# Tuning a minibinder against MraZ, mutation by mutation

The target is the bacterial transcriptional regulator MraZ.

Target sequence: MYFRGRSHRSLDNKGRVMLPTAFRDILLSRSEGGNLVLTTYDRCVMGYPLPDWEEFEQKFHRLKNPSLKLRHFRRLVIGGAEEIVVDKQGRIRIPADHVAYGGLQKDIVIVGQGSKFEIWDKTRFEDLMTLNFDDVADELTESGIDFPI

Starting minibinder: SLKEELEARMDAFDSAVAAVLKKVDGVLKGAGFSEDQRDDIGEKVGFPFEPVNNALEDEEEALLAAEERNQ

Co-folded model of the target and the binder:
């Protein structure tokens, strides 16, 4: 099962938000208790099932002599990772520094991304949707992918 | 203790809201609403209860702060 779709949600003043039912079901199927990890990257908050995150994290432990950029990436992403529980109402509480990093306001969008999901400020997300994608469609076609748009 | 009483009230309220959301979901499912529709309605039904949860948490924080000042 993959995280799919976009869901509009309201963030309360304590950083809580209701997860889509399908996303909670995926978390429960992959993790005891549905536990997940939230972290920060790419101007949003990213969510992973706890076991999926632990596998990723172990790969970083095996790196030798990482570049300066990779060390900074680790500080942001690995150092920002927090284990989160889903409550009885199906909500998660987003850490305050994650809310600040993502610029999250009252209106947010939860976006499925296959093996993970993302939490975006609605305005920030809408700004991304104004990008021109003509180059991407051509690139996919040149790579042998028939993308009928 | 007062802290224990607040935590019990928070848990009871949380459970009561969860029961309401579950009941609403069941009624909507039986009426043929899609999962997306039920999620949207459930979020809207649950959101008005958030100020109560937040107020209870604020009271607990205030109690803990008051205890520190009196020590």
């Amino acid at each position: 099962m993959y995280f799919r779709g976009r869901s509009h949600r309201s963030l309360d003043n304590k950083g809580r938000v209701m997860l889509p039912t399908a996303f909670r079901d995926i978390l429960l199927s992959r993790s005891e208790g549905g536990n997940l990890v939230l972290t920060t990257y790419d101007r949003c908050v990213m969510g992973y099932p706890l076991p999926d995150w632990e596998e990723f994290e172990q790969k970083f432990h095996r790196l030798k002599n990482p570049s300066l950029k990779l060390r900074h990436f680790r500080r942001l992403v690995i150092g920002g990772a927090e284990e989160i529980v889903v409550d009885k109402q199906g909500r998660i509480r987003i850490p305050a520094d994650h809310v600040a990093y993502g610029g999250l306001q009252k209106d947010i969008v939860i976006v499925g991304q296959g093996s993970k999901f993302e939490i975006w400020d609605k305005t920030r997300f809408e700004d991304l949707m104004t990008l021109n994608f003509d180059d991407v469609a051509d690139e996919l076609t040149e790579s042998g992918i028939d993308f009928p748009i | 203790s007062l802290k224990e009483e607040l935590e019990a009230r928070m848990d009871a309220f949380d459970s009561a809201v969860a029961a309401v959301l579950k009941k609403v979901d069941g009624v909507l499912k039986g009426a043929g609403f899609s999962e997306d529709q039920r999620d949207d309605i459930g979020e809207k039904v649950g959101f008005p209860f958030e100020p109560v949860n937040n107020a209870l948490e604020d009271e607990e924080e205030a109690l803990l702060a008051a205890e520190e000042r009196n020590q």

Every structure and every change in binding described here comes from computation, not from measurement.

## Round 1: Asn54→Gln

Asn54, on the binder's second helix, hydrogen-bonds to the target's Asn13 and Arg16 and rests against its Lys14. What does a longer amide do here?

Prediction: Computed binding goes down, and the starting design remains the running best. The variant has no reliable placement on MraZ. Glutamine's extra carbon may carry the amide past its partners.

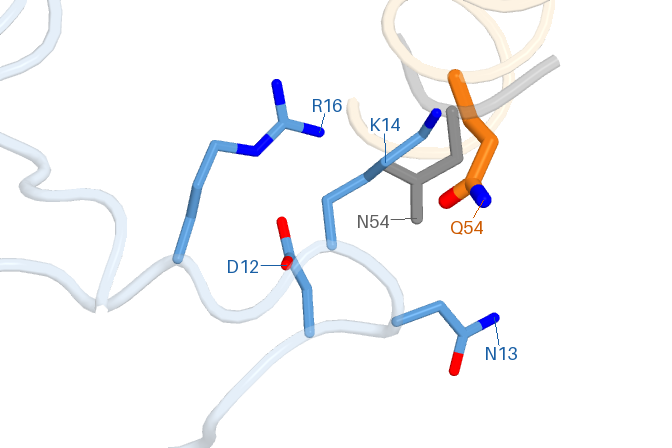
Asn54→Gln near the target's Asn13, Lys14 and Arg16, with the old side chain gray, the new one orange and target residues blue. Here and below, any dashes link polar atoms that lie close in one sampled model; some don't hold up in repeat predictions, and the text doesn't count them.

## Round 2: Glu50→Lys

Also on helix 2, Glu50 forms salt bridges with the target's Arg16 and Arg91, while lying against its similarly charged Asp12. What happens when the charge is reversed?

Prediction: Affinity is predicted to fall sharply, leaving the binding geometry uncertain. Lysine could suit Asp12, but it probably brings a positive charge too close to the arginines.

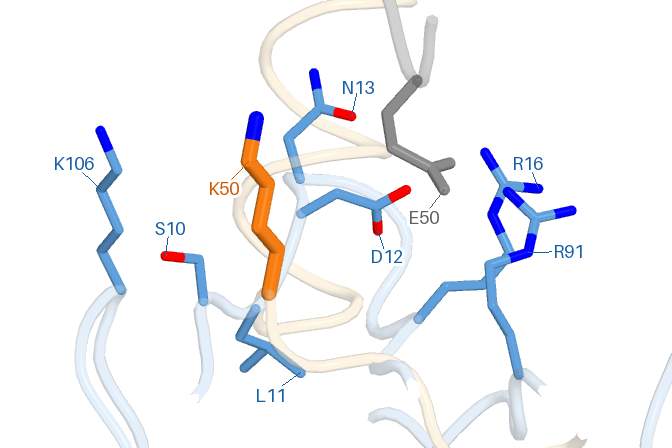
Glu50→Lys overlaid on the earlier pose, near the target's Asp12, Arg16 and Arg91.

## Round 3: Asp39→Glu

Asp39, earlier in helix 2, sits against the target's Pro20 and Thr21, hydrogen-bonding to both the backbone and side chain of that threonine. Are the two acids interchangeable?

Prediction: Computed binding drops steeply, and no convincing complex emerges. Since the charge is unchanged, reach is the likely issue: a backbone hydrogen bond leaves little leeway for a longer side chain.

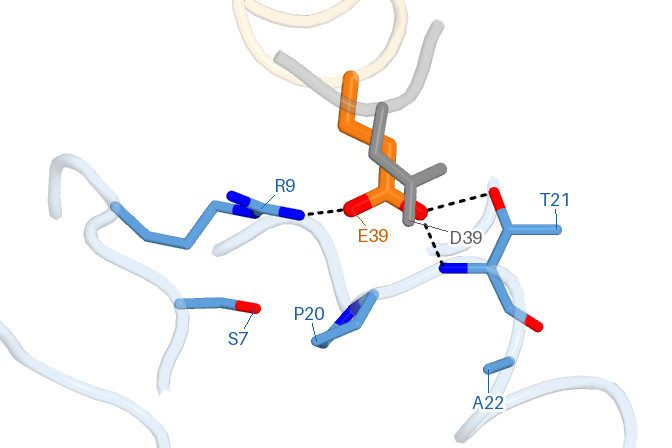
Asp39→Glu beside the target's Arg9, Pro20 and Thr21.

## Round 4: Glu35→Pro/Asp39→Lys

The binder's Glu35 touches the target's Thr21 and lies near another acid, the target's Asp25. Asp39 hydrogen-bonds to the same threonine. How does the design respond to replacing both?

Prediction: There is a large fall in predicted affinity, with no dependable pose. Proline may disturb helix 2, and lysine cannot accept hydrogen bonds as aspartate does. Either could be responsible.

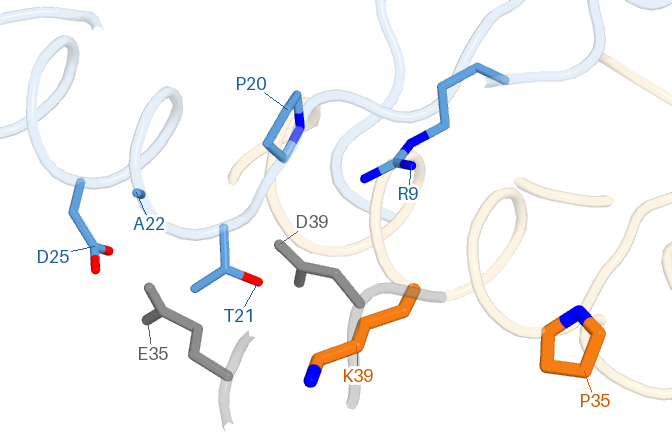
Glu35→Pro/Asp39→Lys overlaid on the earlier pose, near the target's Pro20, Thr21 and Asp25.

## Round 5: Glu61→Tyr

Toward the far end of helix 2, Glu61 makes a salt bridge with the target's Lys14. What does an aromatic ring do in its place?

Prediction: Computed binding goes far down, and the binder's position becomes unclear. Losing the charge pairing may contribute, although that contact hardly explains so large an effect.

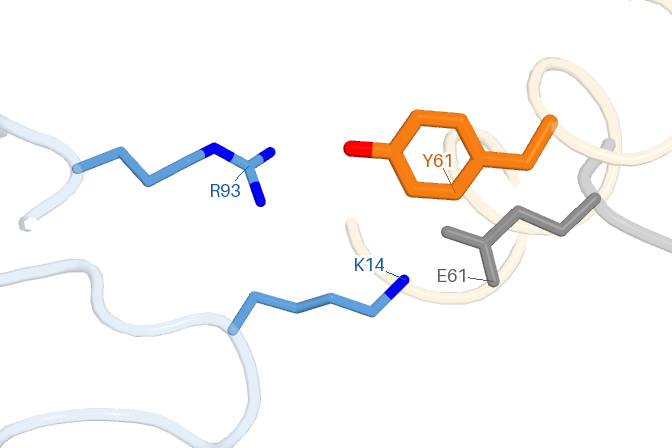
Glu61→Tyr near the target's Lys14 and Arg93.

## Round 6: Glu50→Asn

The binder's Glu50 is attracted to the target's Arg16 and Arg91 but crowded against its Asp12. How does a shorter, neutral side chain fare?

Prediction: Predicted affinity rises, and this becomes the running best. Asn50 hydrogen-bonds to Asp12 and Arg91 and lies against Arg16. An amide both donates and accepts hydrogen bonds, so it plausibly suits this mixed patch without repelling either charge.

Nearby, the binder's Glu43, Phe47 and Asn53 pick up contacts with the target's Met18, Leu11 and Arg91, respectively, while its Glu35 leaves Thr21.

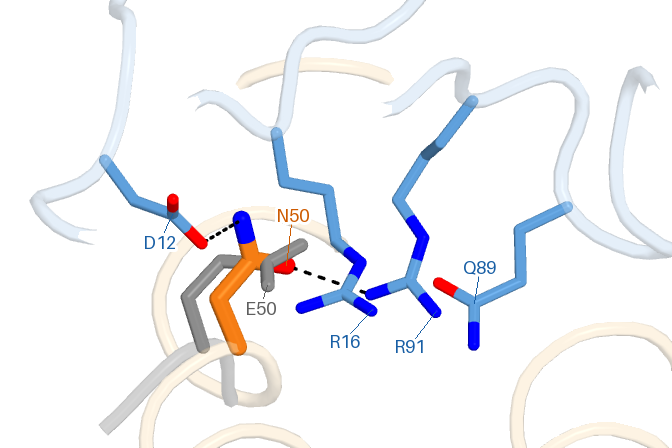
Glu50→Asn among the target's Asp12, Arg16 and Arg91.

## Round 7: Gly42→Ile

Gly42, in helix 2, only grazes the target's Met18. What comes of adding a branched hydrophobic side chain?

Prediction: Computed binding goes up, so Ile42 joins Asn50 in the running best. The contact with Met18 remains faint and does not explain the gain. Replacing flexible glycine may steady the helix.

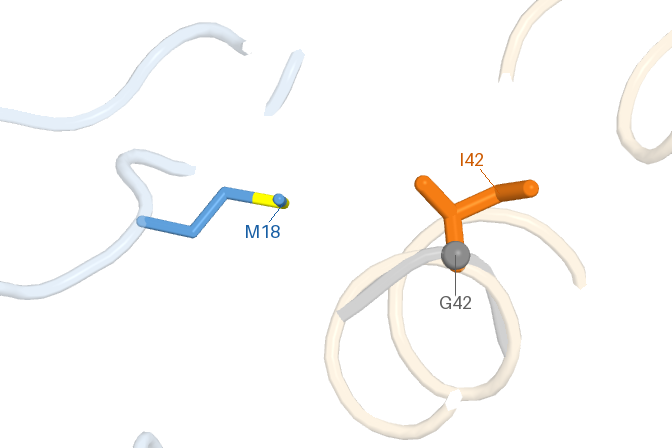
Gly42→Ile beside the target's Met18.

## Round 8: Asn50→Ser

The binder's Asn50 hydrogen-bonds to the target's Asp12 and Arg91 and touches its Arg16. How does a small hydroxyl compare?

Prediction: The predicted affinity falls, and asparagine stays. Ser50 keeps the hydrogen bonds but no longer reaches Arg16. Although the binder's Asp14 gains a hydrogen bond to the target's Gln89, serine may fill its own site less well.

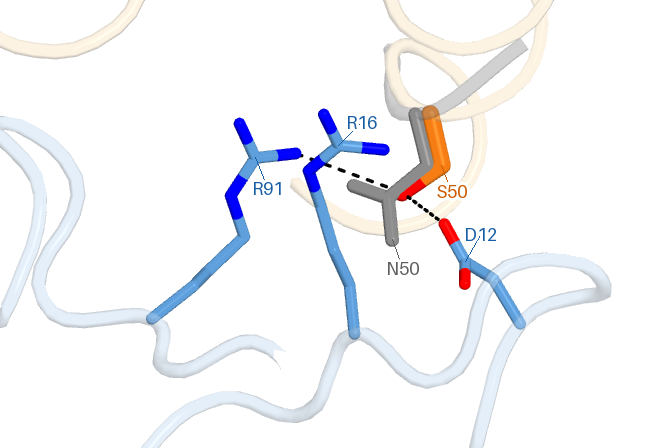
Asn50→Ser among the target's Asp12, Arg16 and Arg91.

## Round 9: Ser15→Asp

Ser15, on the binder's first helix, hydrogen-bonds to the target's Lys88. What does a negative charge do here?

Prediction: Computed binding is essentially unchanged, and Ser15 is kept. Asp15 lies against Lys88 and forms a salt bridge with it. That lysine already pairs with the binder's Asp11, so another acid may add little.

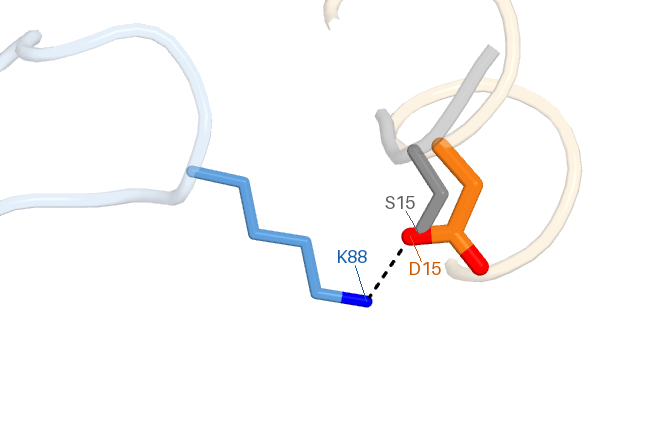
Ser15→Asp next to the target's Lys88.

## Round 10: Asp39→Glu/Asn50→Asp

In the running best, Asp39 hydrogen-bonds to the target's Thr21 and also forms a salt bridge with its Arg9. Asn50 links the target's Asp12 and Arg91. What follows from lengthening one and charging the other?

Prediction: Predicted affinity plunges, and the complex has no trustworthy arrangement. Asp39→Glu was very costly alone in round 3 and could account for this. Asp50 may also repel Asp12, but its effect cannot be separated.

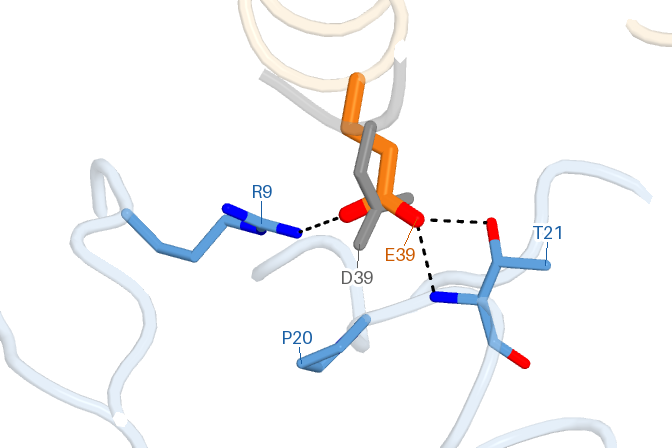
Asp39→Glu, from the double mutation, near the target's Arg9, Pro20 and Thr21.

## Round 11: Val17→Thr/Asp39→Phe

Val17, on helix 1, rests against the target's Gln89, while Asp39 makes polar contacts with the target's Arg9 and Thr21. What if the first turns polar and the second hydrophobic?

Prediction: Computed binding declines, and neither mutation is kept. Thr17 hydrogen-bonds to Gln89, and Phe39 spreads over the target's Arg9, Met18, Leu19 and Pro20. The binder's Glu43 takes up a salt bridge with Arg9, while its Asn54 loses the hydrogen bond to the target's Asn13. The new packing may not repay the lost bonds to Thr21, though neither mutation is isolated.

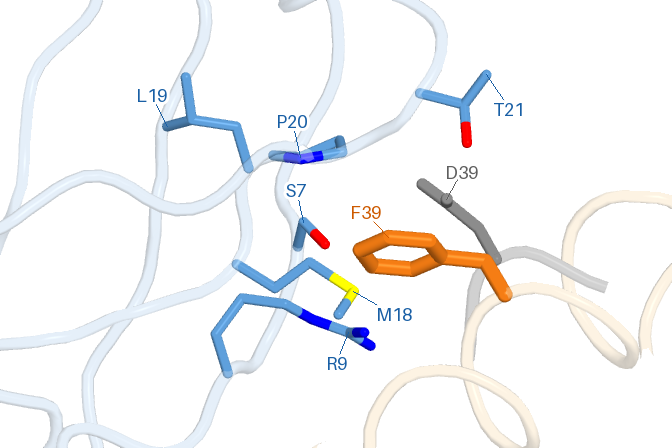
Asp39→Phe, from the double mutation, near the target's Arg9, Met18, Leu19 and Pro20.

## Round 12: Asn53→Asp

Asn53, on helix 2, hydrogen-bonds to the target's Arg91. How does an acid compare with the amide?

Prediction: Little changes in predicted affinity, so Asn53 stays. Asp53 forms a salt bridge with Arg91 and the binder's Glu35 regains the target's Thr21, but Asn50 loses touch with the target's Arg16. These shifts may roughly cancel.

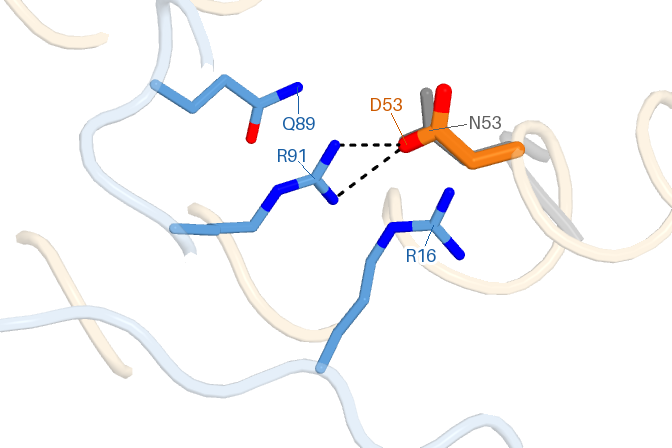
Asn53→Asp near the target's Arg16 and Arg91.

## Round 13: Asn50→Leu/Asn54→Glu

The binder's Asn50 hydrogen-bonds to the target's Asp12 and Arg91, and its Asn54 to the target's Asp12, Asn13 and Arg16. What do a hydrophobic residue and an acid make of this patch?

Prediction: Computed binding falls a long way, with no credible pose. Leucine's side chain cannot hydrogen-bond, and glutamate adds both length and a negative charge near Asp12. Either or both may be to blame.

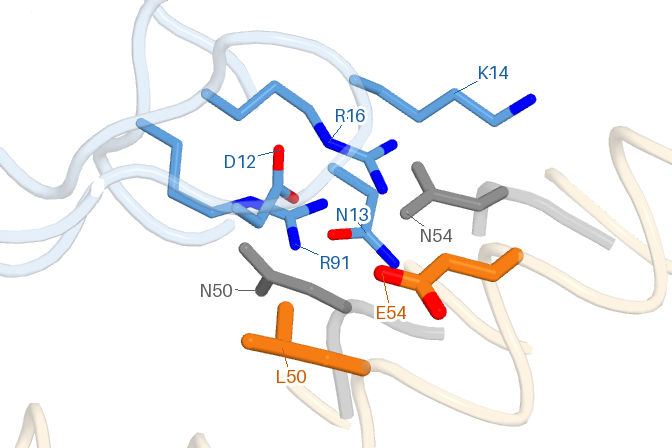
Asn50→Leu/Asn54→Glu near the target's Asp12, Asn13, Arg16 and Arg91.

## Round 14: Val17→Ile/Gly46→Gln

The binder's Val17 touches the target's Gln89, while Gly46, in helix 2, has no consistent contact with MraZ. What happens when both grow?

Prediction: Affinity is predicted to rise, and both mutations enter the running best. Ile17 still rests on Gln89. Gln46 hydrogen-bonds to that residue and lies against the target's Met18 and Arg91.

Elsewhere, the binder's Asp14 gains a hydrogen bond to Gln89 and its Glu35 returns to Thr21, while its Leu21 and Asn50 lose touch with Gln89 and Arg16, respectively. Filling the space at position 46 is a plausible benefit, but the credit belongs to the pair.

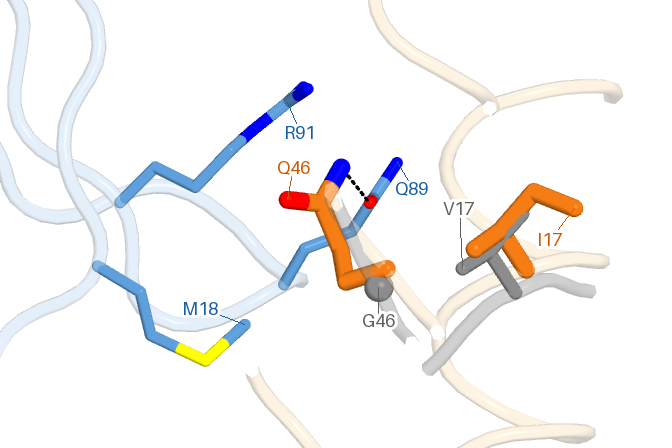
Val17→Ile/Gly46→Gln near the target's Met18, Gln89 and Arg91.

## Round 15: Val27→Ile

Val27, on helix 1, makes no lasting contact with the target. Does a little more bulk matter here?

Prediction: Computed binding holds about level, and valine is retained. Ile27 also stays clear of MraZ, and the binder probably accommodates the extra carbon with little adjustment.

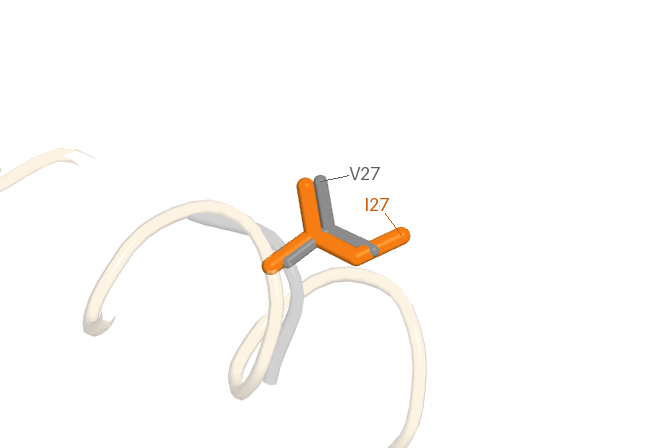
Val27→Ile, with no target residue near enough to be drawn.

## Round 16: Glu43→Met

Glu43, on helix 2, lies against the target's Arg9 and Met18 and hydrogen-bonds to the backbone of its Ser10. How does a nonpolar side chain of similar length fare?

Prediction: A steep fall in predicted affinity follows. Met43 merely brushes the target's His8 and Arg9. The binder's Asp14, Ile42 and Phe47 lose contacts with the target's Arg91, Met18 and Leu11, respectively, though its Leu21 regains Gln89. The backbone hydrogen bond probably helps seat the whole helix.

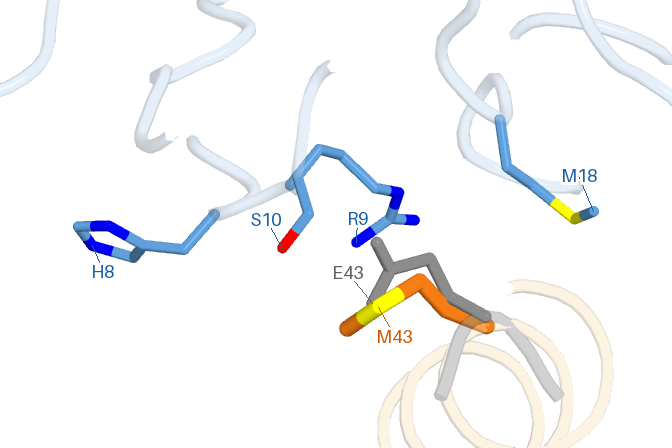
Glu43→Met near the target's His8, Arg9, Ser10 and Met18.

## Round 17: Phe13→Leu

Phe13, on helix 1, has no regular contact with MraZ. What does a smaller hydrophobic residue do here?

Prediction: Computed binding goes down, so Phe13 stays. Leu13 does not engage the target either, but the neighbouring Asp14 loses its salt bridge with the target's Arg91. The ring may support the internal packing that positions helix 1.

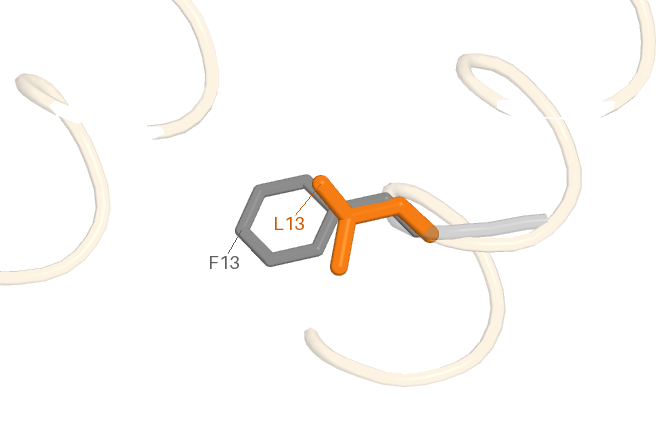
Phe13→Leu, with no target residue within drawing distance.

## Round 18: Asp11→Glu

Asp11, on helix 1, forms a salt bridge with the target's Lys88. Does the length of this acid matter?

Prediction: Predicted affinity stays much the same, and Asp11 remains. Glu11 keeps the salt bridge. A flexible lysine can probably adjust to either acid, unlike the backbone that the binder's Asp39 has to meet.

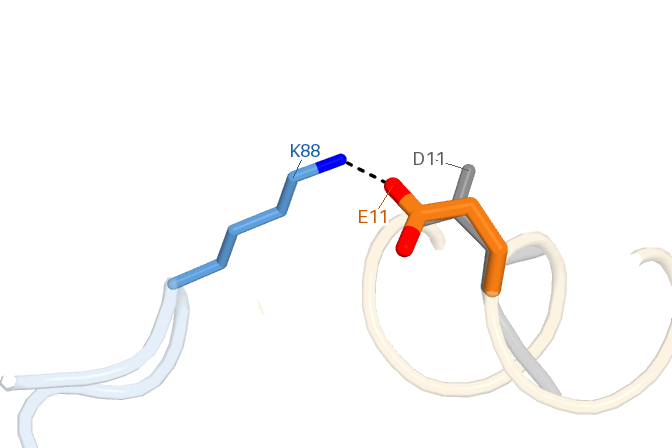
Asp11→Glu next to the target's Lys88.

## Round 19: Asp39→Phe/Gln46→Glu

The binder's Asp39 engages the target's Arg9, Pro20 and Thr21. Its Gln46 touches the target's Met18 and Arg91 and hydrogen-bonds to Gln89. What comes of removing one negative charge and adding another?

Prediction: Computed binding drops heavily, and the binder has no well-defined placement. Phenylalanine cannot supply the side-chain hydrogen bonds to Thr21, and Glu46 may dislike lying against Met18. Phe39 also appeared in the setback of round 11, but neither mutation is tested alone.

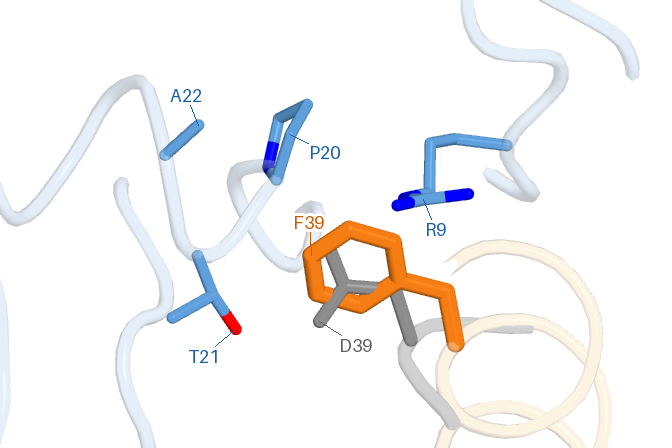
Asp39→Phe, from the double mutation, near the target's Arg9, Pro20 and Thr21.

## The resulting design

The best design overall is the one from round 14, carrying Val17→Ile/Gly42→Ile/Gly46→Gln/Glu50→Asn. Its predicted binding is far stronger than that of the starting design, and its interface is modelled with confidence.

Final sequence: SLKEELEARMDAFDSAIAAVLKKVDGVLKGAGFSEDQRDDIIEKVQFPFNPVNNALEDEEEALLAAEERNQ

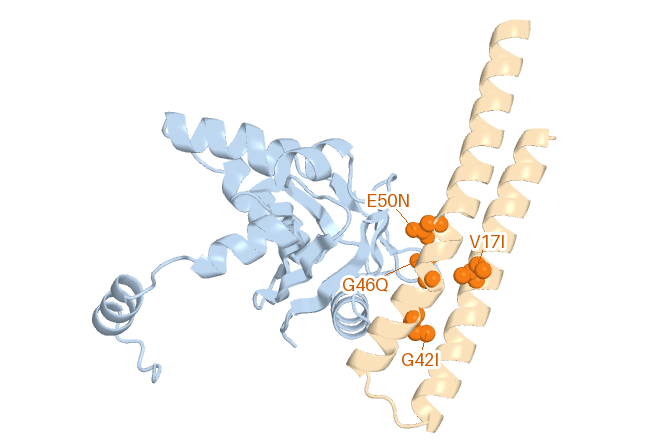
The whole final complex, with MraZ pale blue, the binder pale orange and the side chains that differ from the start as orange spheres.

## What MraZ wants from a binder

The predictions favor precisely sized polar side chains along helix 2. Asp39 meets the target's Thr21 and Arg9, and Glu43 reaches the backbone of its Ser10. Neutral asparagines at 50 and 54 suit the mixed charges around the target's Asp12, Arg16 and Arg91. The binder's Phe47 covers the target's Ser10 to Asp12, and its Glu57 pairs with Arg16 and Arg93, though neither position was varied.

They also favor isoleucine over glycine at 42, where it ends up against the target's Met18, and Gln46 together with Ile17 around the target's Gln89. On helix 1, either acid at 11 and either serine or aspartate at 15 can serve the target's Lys88.

The changes the predictions argue against are longer side chains at 39 or 54, a charge at 50, methionine at 43, tyrosine at 61 and shrinking Phe13 to leucine. Adding salt bridges at 15 or 53 brings no computed gain, so a well-placed hydrogen bond appears to count for as much here as an extra charge.